# Shaping an antibody against an archaeal winged helix protein

The starting design was an antibody Fv, a pair of heavy and light variable domains, with no dependable predicted position on its target. That target was an ArnR1-like winged helix-turn-helix domain-containing protein from a Nitrososphaeraceae archaeon. All structures and binding effects here were computed, and only experiments could confirm them.

Target sequence: MMKNRHRSRGEIIASILQAVNGNSLRQTEILYRTYLSHNLLKEYLVLLLENELIEYTAGERTFKTTGKGMRYLQMYAQLGQLIVKQDSKFTLSDVSPMWG

Starting design: VH: EVQLVESGAEVKKPGSSVKVSCKASGYTLNYYAVHWVRQAPGQGLEWMGGIIPVFRDAYYAQKFQGRVTITADESTSTAYMELSSLRSEDTAVYYCARIRRYRFAELDVWGQGTTVTVSS VL: QSALTQPASVSGSLGQSVTISCTGTSSDVGRLKYISWYQQHPGKAPNLMIYETTRAPGVSNRFSGSKSGNTASLTISGLQAEDEADYYCSSSKNYRIFVFGGGTKLTVL

Predicted structure:
Amino acid sequence: MMKNRHRSRGEIIASILQAVNGNSLRQTEILYRTYLSHNLLKEYLVLLLENELIEYTAGERTFKTTGKGMRYLQMYAQLGQLIVKQDSKFTLSDVSPMWG
Amino acid sequence: EVQLVESGAEVKKPGSSVKVSCKASGYTLNYYAVHWVRQAPGQGLEWMGGIIPVFRDAYYAQKFQGRVTITADESTSTAYMELSSLRSEDTAVYYCARIRRYRFAELDVWGQGTTVTVSS
Amino acid sequence: QSALTQPASVSGSLGQSVTISCTGTSSDVGRLKYISWYQQHPGKAPNLMIYETTRAPGVSNRFSGSKSGNTASLTISGLQAEDEADYYCSSSKNYRIFVFGGGTKLTVL
């Protein structure tokens, strides 16, 4: 897939939440679907667990989006609609997330 | 009600190994890193390393690299620290502690400490 | 051996204020990132008092933390006898890189 565009933090978070929305996936399955490096995916999974946007099931070793993660996805999608209405010269990946 | 309960005191001979356990209750061990910190008699706190149980991702202070092994068993909510090739200067109280937030790495819950005495 | 320098001891009288400093050294760890403070009474495990400038739950407002440049400070106002303890700062850049200061013994006169 394309490697010539740097994904924003928000875009990466949304892609992970979408991958495990309604599905419980193992880390390797998330890795395959999101095209992240192993270390970068671990960094985001820690962030998402800490903020309770995903949950982990130890026996299955799977991750799944929480209700809070669903709200994040909905708000992210709404921000994307603001950009799409103007013109396709902007994408949400061009908007820098605030550094935490 | 969040608690970390460590295994009992140990007396060891030089050259042997010790394995200290740290059982978590009142929270889900998988989501929070566990760090290990020791304190020799009359000395300060010394960070040894830690583990993120969900990833089985252990990491170590350089001083202990090669002598310490940190593991976790999610099914029993227990983390372990094993220190090998013990020397008299390894005599210390060994604490486990939980990171509350990965961003700040603050250790908000501590075990009661395990005294390990290394003597010949 | 520690990248964080604390005074070995400080003292203060009942009701007064004391400040304990924590200063980074020339190493990468010496650029103070996320700072925490711990109190340890003899024979007990350390207790988290402050992370960054926020008091941990249940910690008296007599304890405050500040950070400026390469120095963090813990200030204890209205000193009480039970404040007599060892105090440690810690620094982390993330959860995988962590160090303690050498500790400060606080004596209440």
């Amino acid at each position: 897939m394309m490697k010539n565009r740097h994904r924003s933090r928000g875009e990466i978070i949304a892609s992970i939440l979408q991958a495990v929305n309604g599905n419980s996936l193992r880390q390797t399955e998330i890795l395959y679907r999101t095209y992240l490096s192993h270390n970068l995916l671990k960094e985001y999974l820690v962030l998402l667990l800490e903020n309770e946007l995903i949950e982990y099931t130890a026996g299955e070793r799977t991750f799944k989006t929480t209700g809070k993660g669903m709200r994040y996805l909905q708000m992210y999608a709404q921000l994307g609609q603001l950009i799409v209405k103007q013109d396709s010269k902007f994408t949400l990946s061009d908007v820098s997330p605030m550094w935490g | 009600e969040v608690q970390l309960v460590e295994s009992g005191a140990e007396v060891k001979k030089p050259g042997s190994s010790v394995k200290v356990s740290c059982k978590a209750s009142g929270y889900t061990l998988n989501y929070y890193a566990v760090h290990w910190v020791r304190q020799a008699p009359g000395q300060g706190l010394e960070w040894m390393g830690g583990i993120i149980p969900v990833f089985r991702d252990a990491y170590y202070a350089q001083k202990f690299q090669g002598r310490v092994t940190i593991t976790a068993d999610e099914s029993t909510s227990t983390a372990y620290m094993e220190l090998s090739s013990l020397r008299s200067e390894d005599t210390a109280v060994y604490y486990c502690a939980r990171i509350r937030r990965y961003r700040f790495a603050e250790l908000d819950v501590w075990g009661q400490g395990t005294t390990v005495t290394v003597s010949s | 051996q520690s990248a964080l320098t604390q005074p070995a001891s400080v003292s203060g009288s009942l009701g007064q204020s004391v400040t304990i400093s924590c200063t980074g050294t020339s190493s990468d760890v010496g650029r103070l990132k996320y700072i925490s403070w711990y109190q340890q009474h003899p024979g007990k495990a350390p207790n988290l008092m402050i992370y960054e400038t926020t008091r941990a739950p249940g910690v008296s407002n007599r304890f405050s933390g500040s950070k400026s440049g390469n120095t963090a400070s813990l200030t204890i106002s209205g000193l009480q006898a039970e404040d007599e303890a060892d105090y440690y700062c810690s620094s982390s850049k993330n959860y995988r890189i962590f160090v303690f200061g050498g500790g400060t013994k606080l004596t209440v006169l």

Antibody residues are marked heavy or light and numbered sequentially along each chain, without an antibody numbering scheme. Each design was made from the parent, meaning the best design up to that point.

## The heavy loops around target L49 and E50

The first design carried heavy Y31N in CDR-H1, replacing a tyrosine whose contacts could not be assigned. The modelled interaction got stronger, and this became the parent. The antibody now had a defined position, with the asparagine just grazing target L49 and E50. A smaller side chain may have let the loop approach the helix bearing them.

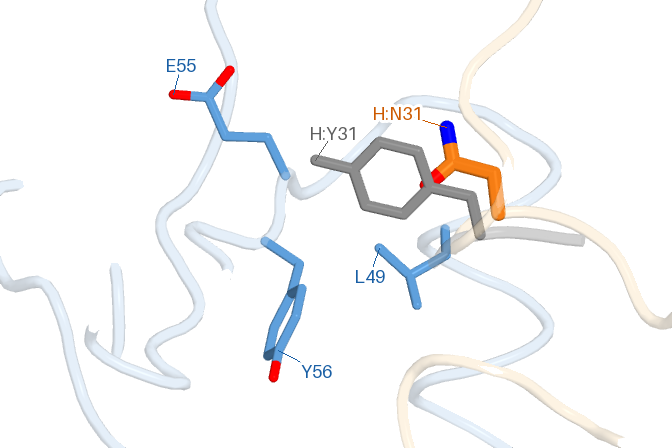
Heavy Y31N is shown with the old side chain in gray, the new one in orange, and target L49, E55 and Y56 in blue. Throughout, dashed lines are the polar contacts of just the one model drawn; only those that persist from model to model count as bonds in the text.

In CDR-H3, heavy R100T replaced an arginine in faint contact with target E50. The predicted effect was negative, and the antibody's position became uncertain. The arginine's positive charge may have attracted the glutamate even without close contact.

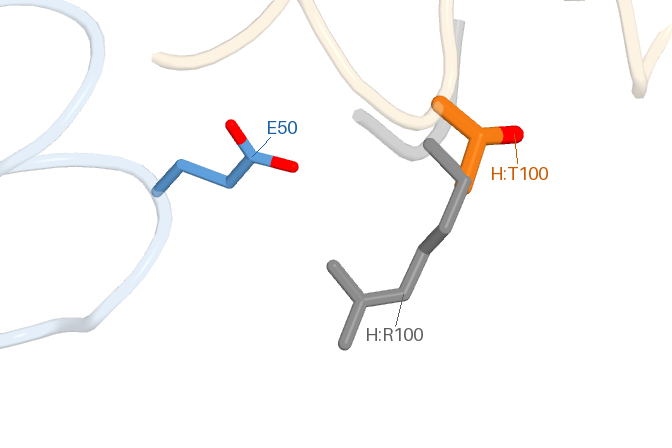
Heavy R100T is shown beside target E50.

The next design combined heavy F55Y, R100E and Y102V. The CDR-H2 phenylalanine had rested against target Q27, K42, L45 and V46, and the arginine had brushed E50. The tyrosine had touched target V46, with a backbone hydrogen bond to E50. This combination was predicted to diminish binding sharply, and no reliable arrangement remained. Placing an acid near target E50 while disturbing two aromatic contacts could explain it, though the effects could not be separated.

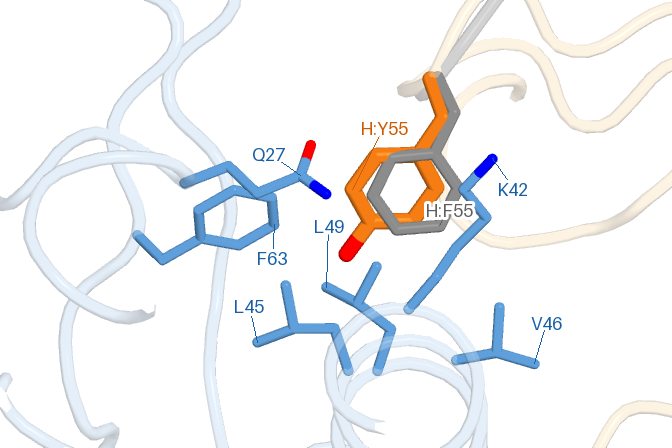
Heavy F55Y is overlaid on the earlier design's pose, with target Q27, K42, L45, V46, L49 and F63.

## CDR-H1, CDR-H2 and the hydrophobic patch

Heavy N30L changed a CDR-H1 asparagine that lay against target Y56. The calculation disfavored it and could no longer place the antibody with confidence. Leucine ordinarily suits an aromatic neighbor, so this contact did not explain the result.

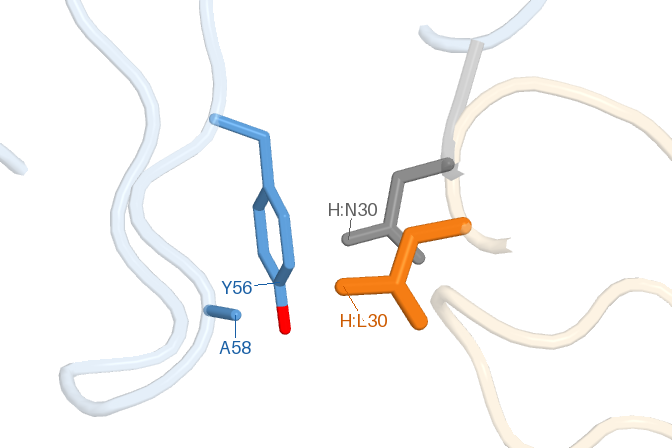
Heavy N30L is shown near target Y56 and A58.

With heavy F55M, a flexible side chain replaced the ring nestled among target Q27, K42, L45 and V46. The modelled interaction got weaker, and the docking became ill-defined. Since methionine is also hydrophobic, the flat, rigid shape of phenylalanine probably mattered.

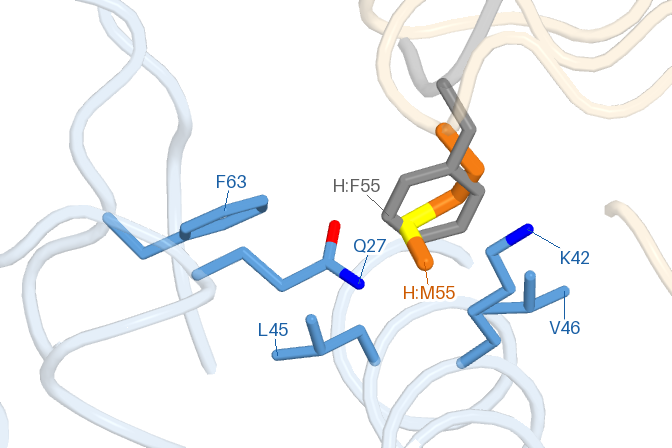
Heavy F55M appears among target Q27, K42, L45, V46 and F63.

Next door, heavy V54L lengthened a valine that sat against target L49, Y56 and F63. It was predicted to diminish binding, leaving no trustworthy contacts to inspect. This hydrophobic cluster, where a helix meets two strands, may have had little room for an extra carbon.

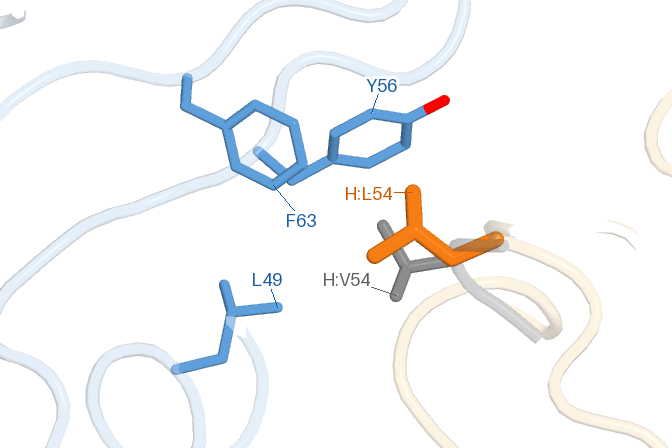
Heavy V54L is shown with target L49, Y56 and F63.

Heavy V54Y offered the valine's three neighbors an aromatic ring. Here too the predicted effect was negative and the placement unresolved. Together, the two substitutions suggested a site suited to a compact side chain.

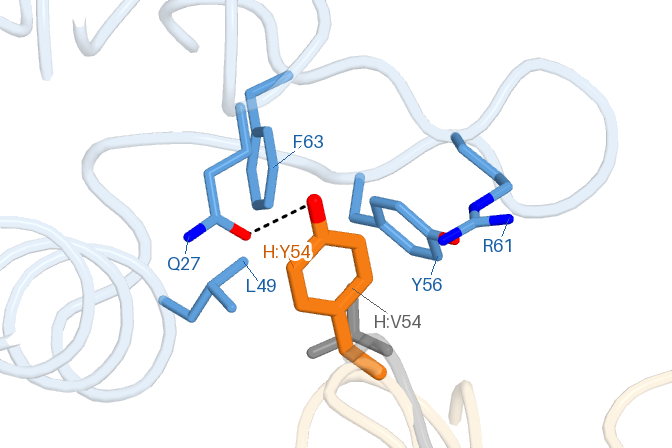
Heavy V54Y appears with target Q27, L49, Y56, R61 and F63.

## The rim of the patch

In CDR-H3, heavy R101G removed a side chain from a residue that only skimmed target E50. The modelled interaction weakened, and the complex lost its clear geometry. Glycine allows many backbone conformations, so it may have loosened the loop.

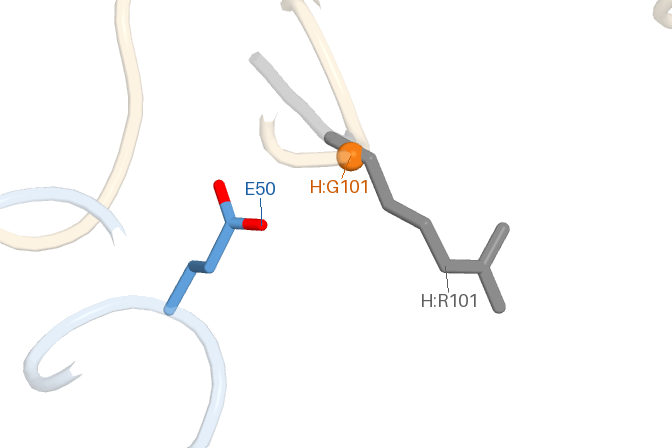
Heavy R101G is laid onto the earlier design's pose beside target E50.

Another design brought together heavy N30L, V34M and D57E. The asparagine had contacted target Y56, the valine had no consistent target partner, and the CDR-H2 aspartate had formed a salt bridge with target K42. The calculation favored the trio, and all three joined heavy Y31N in the parent.

Leucine kept the contact with target Y56, glutamate kept the salt bridge, and methionine made no steady contact. Elsewhere, heavy Y32 came against target E50, and heavy R56 stopped leaning on target R61. Because heavy N30L had been disfavored alone, one or both companions probably mattered, perhaps through glutamate's longer reach or methionine's effect on loop shape.

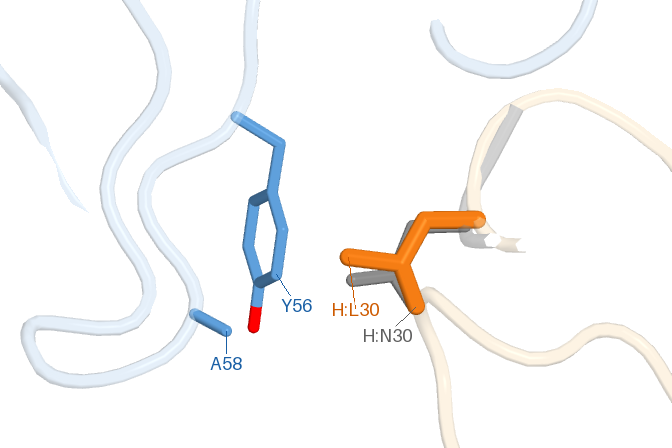
Heavy N30L, one of this design's substitutions, is shown with target Y56 and A58.

Heavy R103W replaced a CDR-H3 arginine that lay close to another positive charge, target R9. The predicted effect on binding was negative. Tryptophan made contact with target R9, E43 and Y44, but heavy F55 lost touch with Q27. Accommodating the large ring may have cost more than relieving the repulsion gained, though the contacts alone did not settle this.

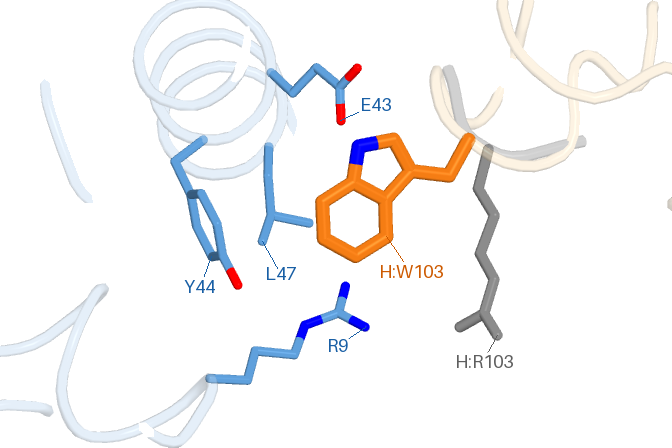
Heavy R103W is shown with target R9, E43, Y44 and L47.

## CDR-H2 and CDR-H3 along the target helix

Heavy V54T, F55H and Y102R arrived together. The valine had contacted target L49, Y56 and F63, and the phenylalanine Q27, K42, L45 and V46. The tyrosine had lain across target E43 and V46, with its backbone hydrogen bond to E50. The modelled interaction got much weaker, with no settled binding mode. All three replacements were more polar, which probably suited the hydrophobic surface poorly.

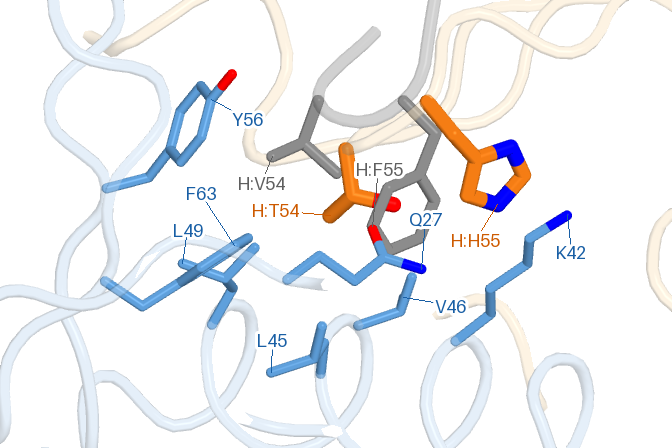
Heavy F55H and V54T appear with target Q27, K42, L45, V46, L49, Y56 and F63.

Heavy Y102S changed only the tyrosine that touched target E43, V46 and E50. It was predicted to boost binding and was carried forward. Serine gave up the ring's contacts but kept the backbone hydrogen bond to target E50 and added another hydrogen bond to that residue. A small hydroxyl side chain beside the glutamate apparently outweighed the lost packing, including that of heavy F55 against target Q27.

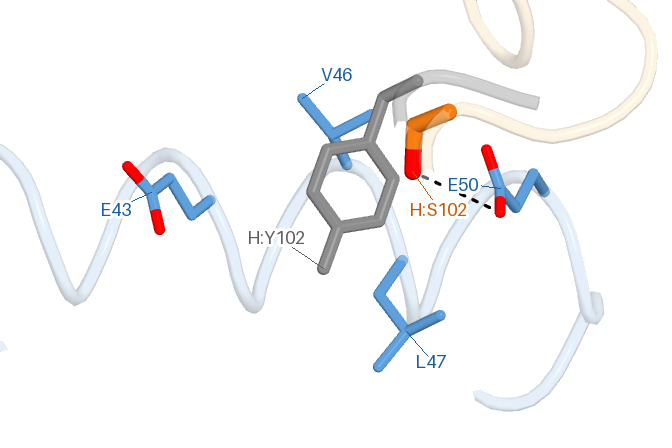
Heavy Y102S is shown alongside target E43, V46, L47 and E50.

In CDR-H2, heavy A58T enlarged an alanine with no lasting target contact. This design was disfavored by the calculation. Threonine found no steady partner either, although heavy N31 and Y32 gained hydrogen bonds to the backbone of target L49 and E50, respectively, and heavy R100 formed a salt bridge with E50. Those gains left the outcome unexplained.

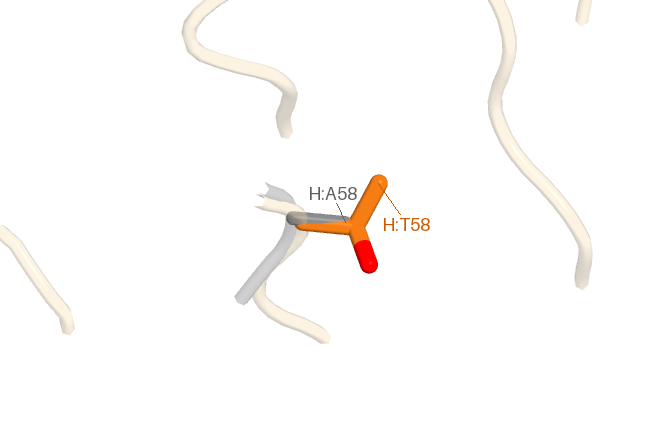
Heavy A58T is shown with no target residue near enough to draw.

The following design combined heavy N31S, F55Q and S102R. The asparagine had rested on target L49, the phenylalanine had covered K42, L45 and V46, and the serine had hydrogen-bonded to E50. The predicted effect was strongly negative, and the antibody could not be reliably positioned. Lost hydrophobic contact and crowding near target E50 were plausible causes, but no single substitution could be blamed.

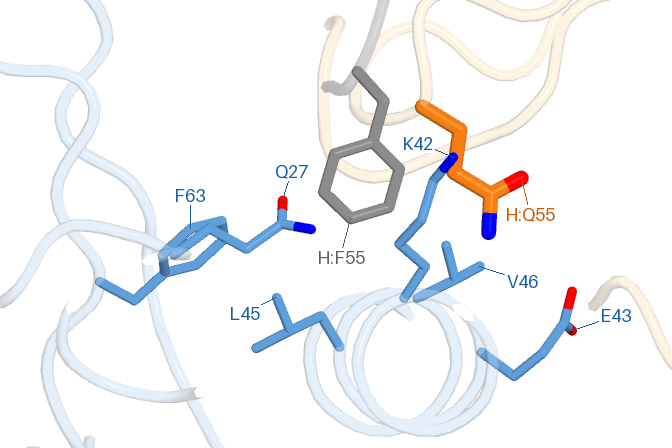
Heavy F55Q appears among target Q27, K42, E43, L45, V46 and F63.

Heavy R101A shortened the arginine that lightly touched target E50. The modelled interaction grew stronger, making this the parent. Alanine made a backbone hydrogen bond to target E50, and heavy R100 gained a salt bridge to the same residue. Heavy S102 also met target L47, while heavy N31 hydrogen-bonded to the backbone of target L49. Given the result with glycine, alanine may have removed bulk while still restraining the loop.

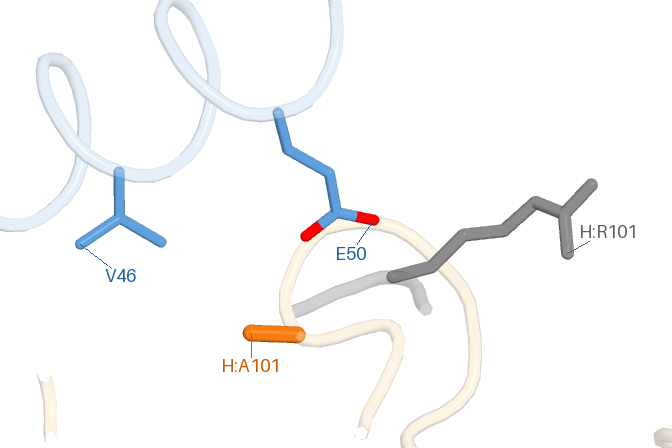
Heavy R101A is shown near target V46 and E50.

Heavy S102H replaced a serine that now fitted against target L47 and E50 and hydrogen-bonded to E50 and N51. The calculation strongly disfavored it. Histidine traded those contacts for a hydrogen bond to target R9. Heavy I52 and A101 picked up target V46, and heavy F55 reached F63, but light Y95 and R96 lost their hydrogen bond and salt bridge to target E43. The larger ring seemed to shift the antibody at the expense of polar contacts on both chains.

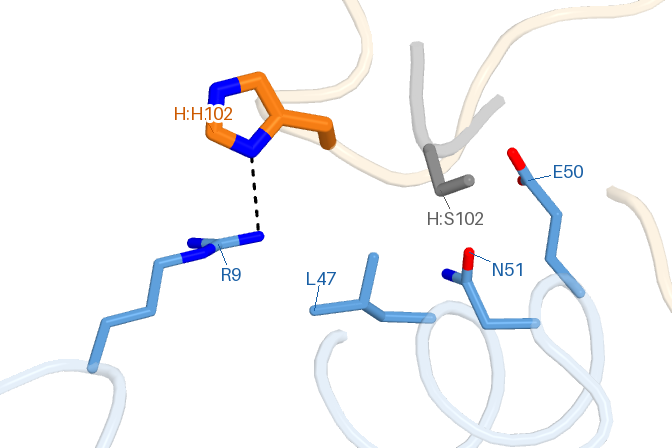
Heavy S102H is shown with target R9, L47, E50 and N51.

Heavy E57Y put an aromatic side chain in place of the glutamate paired with target K42. It was predicted to diminish binding greatly, and the docking became uncertain. Both aspartate and glutamate had formed a salt bridge here, so losing the negative charge was a likely cause, perhaps compounded by bulk.

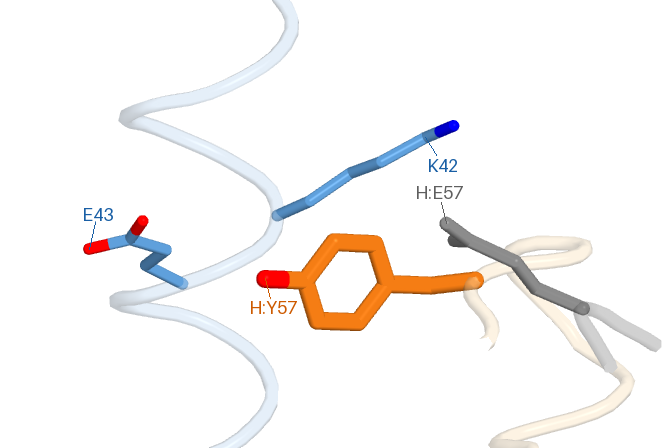
Heavy E57Y appears beside target K42 and E43.

## The whole interface

The best design overall was the one that added heavy R101A to heavy N30L, Y31N, V34M, D57E and Y102S, with the light chain unchanged. Its modelled interaction was far stronger than that of the starting design, and its interface was confidently predicted.

Final design: VH: EVQLVESGAEVKKPGSSVKVSCKASGYTLLNYAMHWVRQAPGQGLEWMGGIIPVFREAYYAQKFQGRVTITADESTSTAYMELSSLRSEDTAVYYCARIRASRFAELDVWGQGTTVTVSS VL: QSALTQPASVSGSLGQSVTISCTGTSSDVGRLKYISWYQQHPGKAPNLMIYETTRAPGVSNRFSGSKSGNTASLTISGLQAEDEADYYCSSSKNYRIFVFGGGTKLTVL

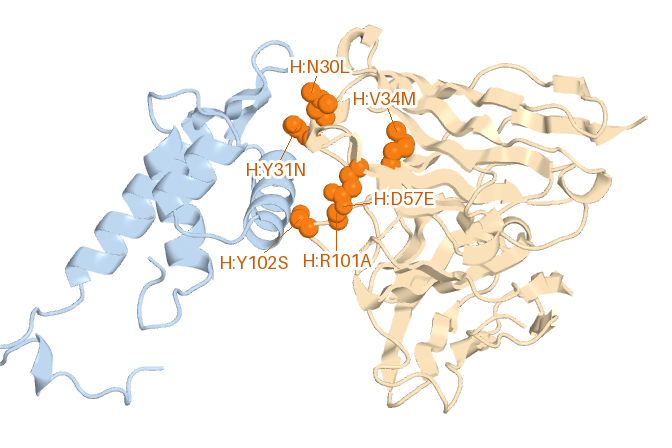
The final complex is shown with the target in pale blue, the antibody in pale orange, and side chains that differ from the start as orange spheres.

On this target, the predictions favored closely fitted hydrophobic residues in CDR-H2: a compact valine at heavy 54 against target L49, Y56 and F63, and phenylalanine at heavy 55 against K42 and L45. Heavy L30 also covered target Y56, though it was favored only in the company of heavy M34 and E57.

Around that patch, the preferred model matched charges. An acid at heavy 57 met target K42, and arginine at heavy 100 met E50. In CDR-L3, light R96 and Y95 engaged target E43, although neither was varied. Near target L49, E50 and N51, the calculation favored small residues that allowed close hydrogen bonding: asparagine at heavy 31, alanine at heavy 101 and serine at heavy 102.

The predictions argued against enlarging heavy 54 or 58, replacing the phenylalanine at heavy 55, or removing the charge at heavy 57 or 100. In CDR-H3, they also disfavored glycine at heavy 101, bulky side chains at heavy 102 and tryptophan at heavy 103.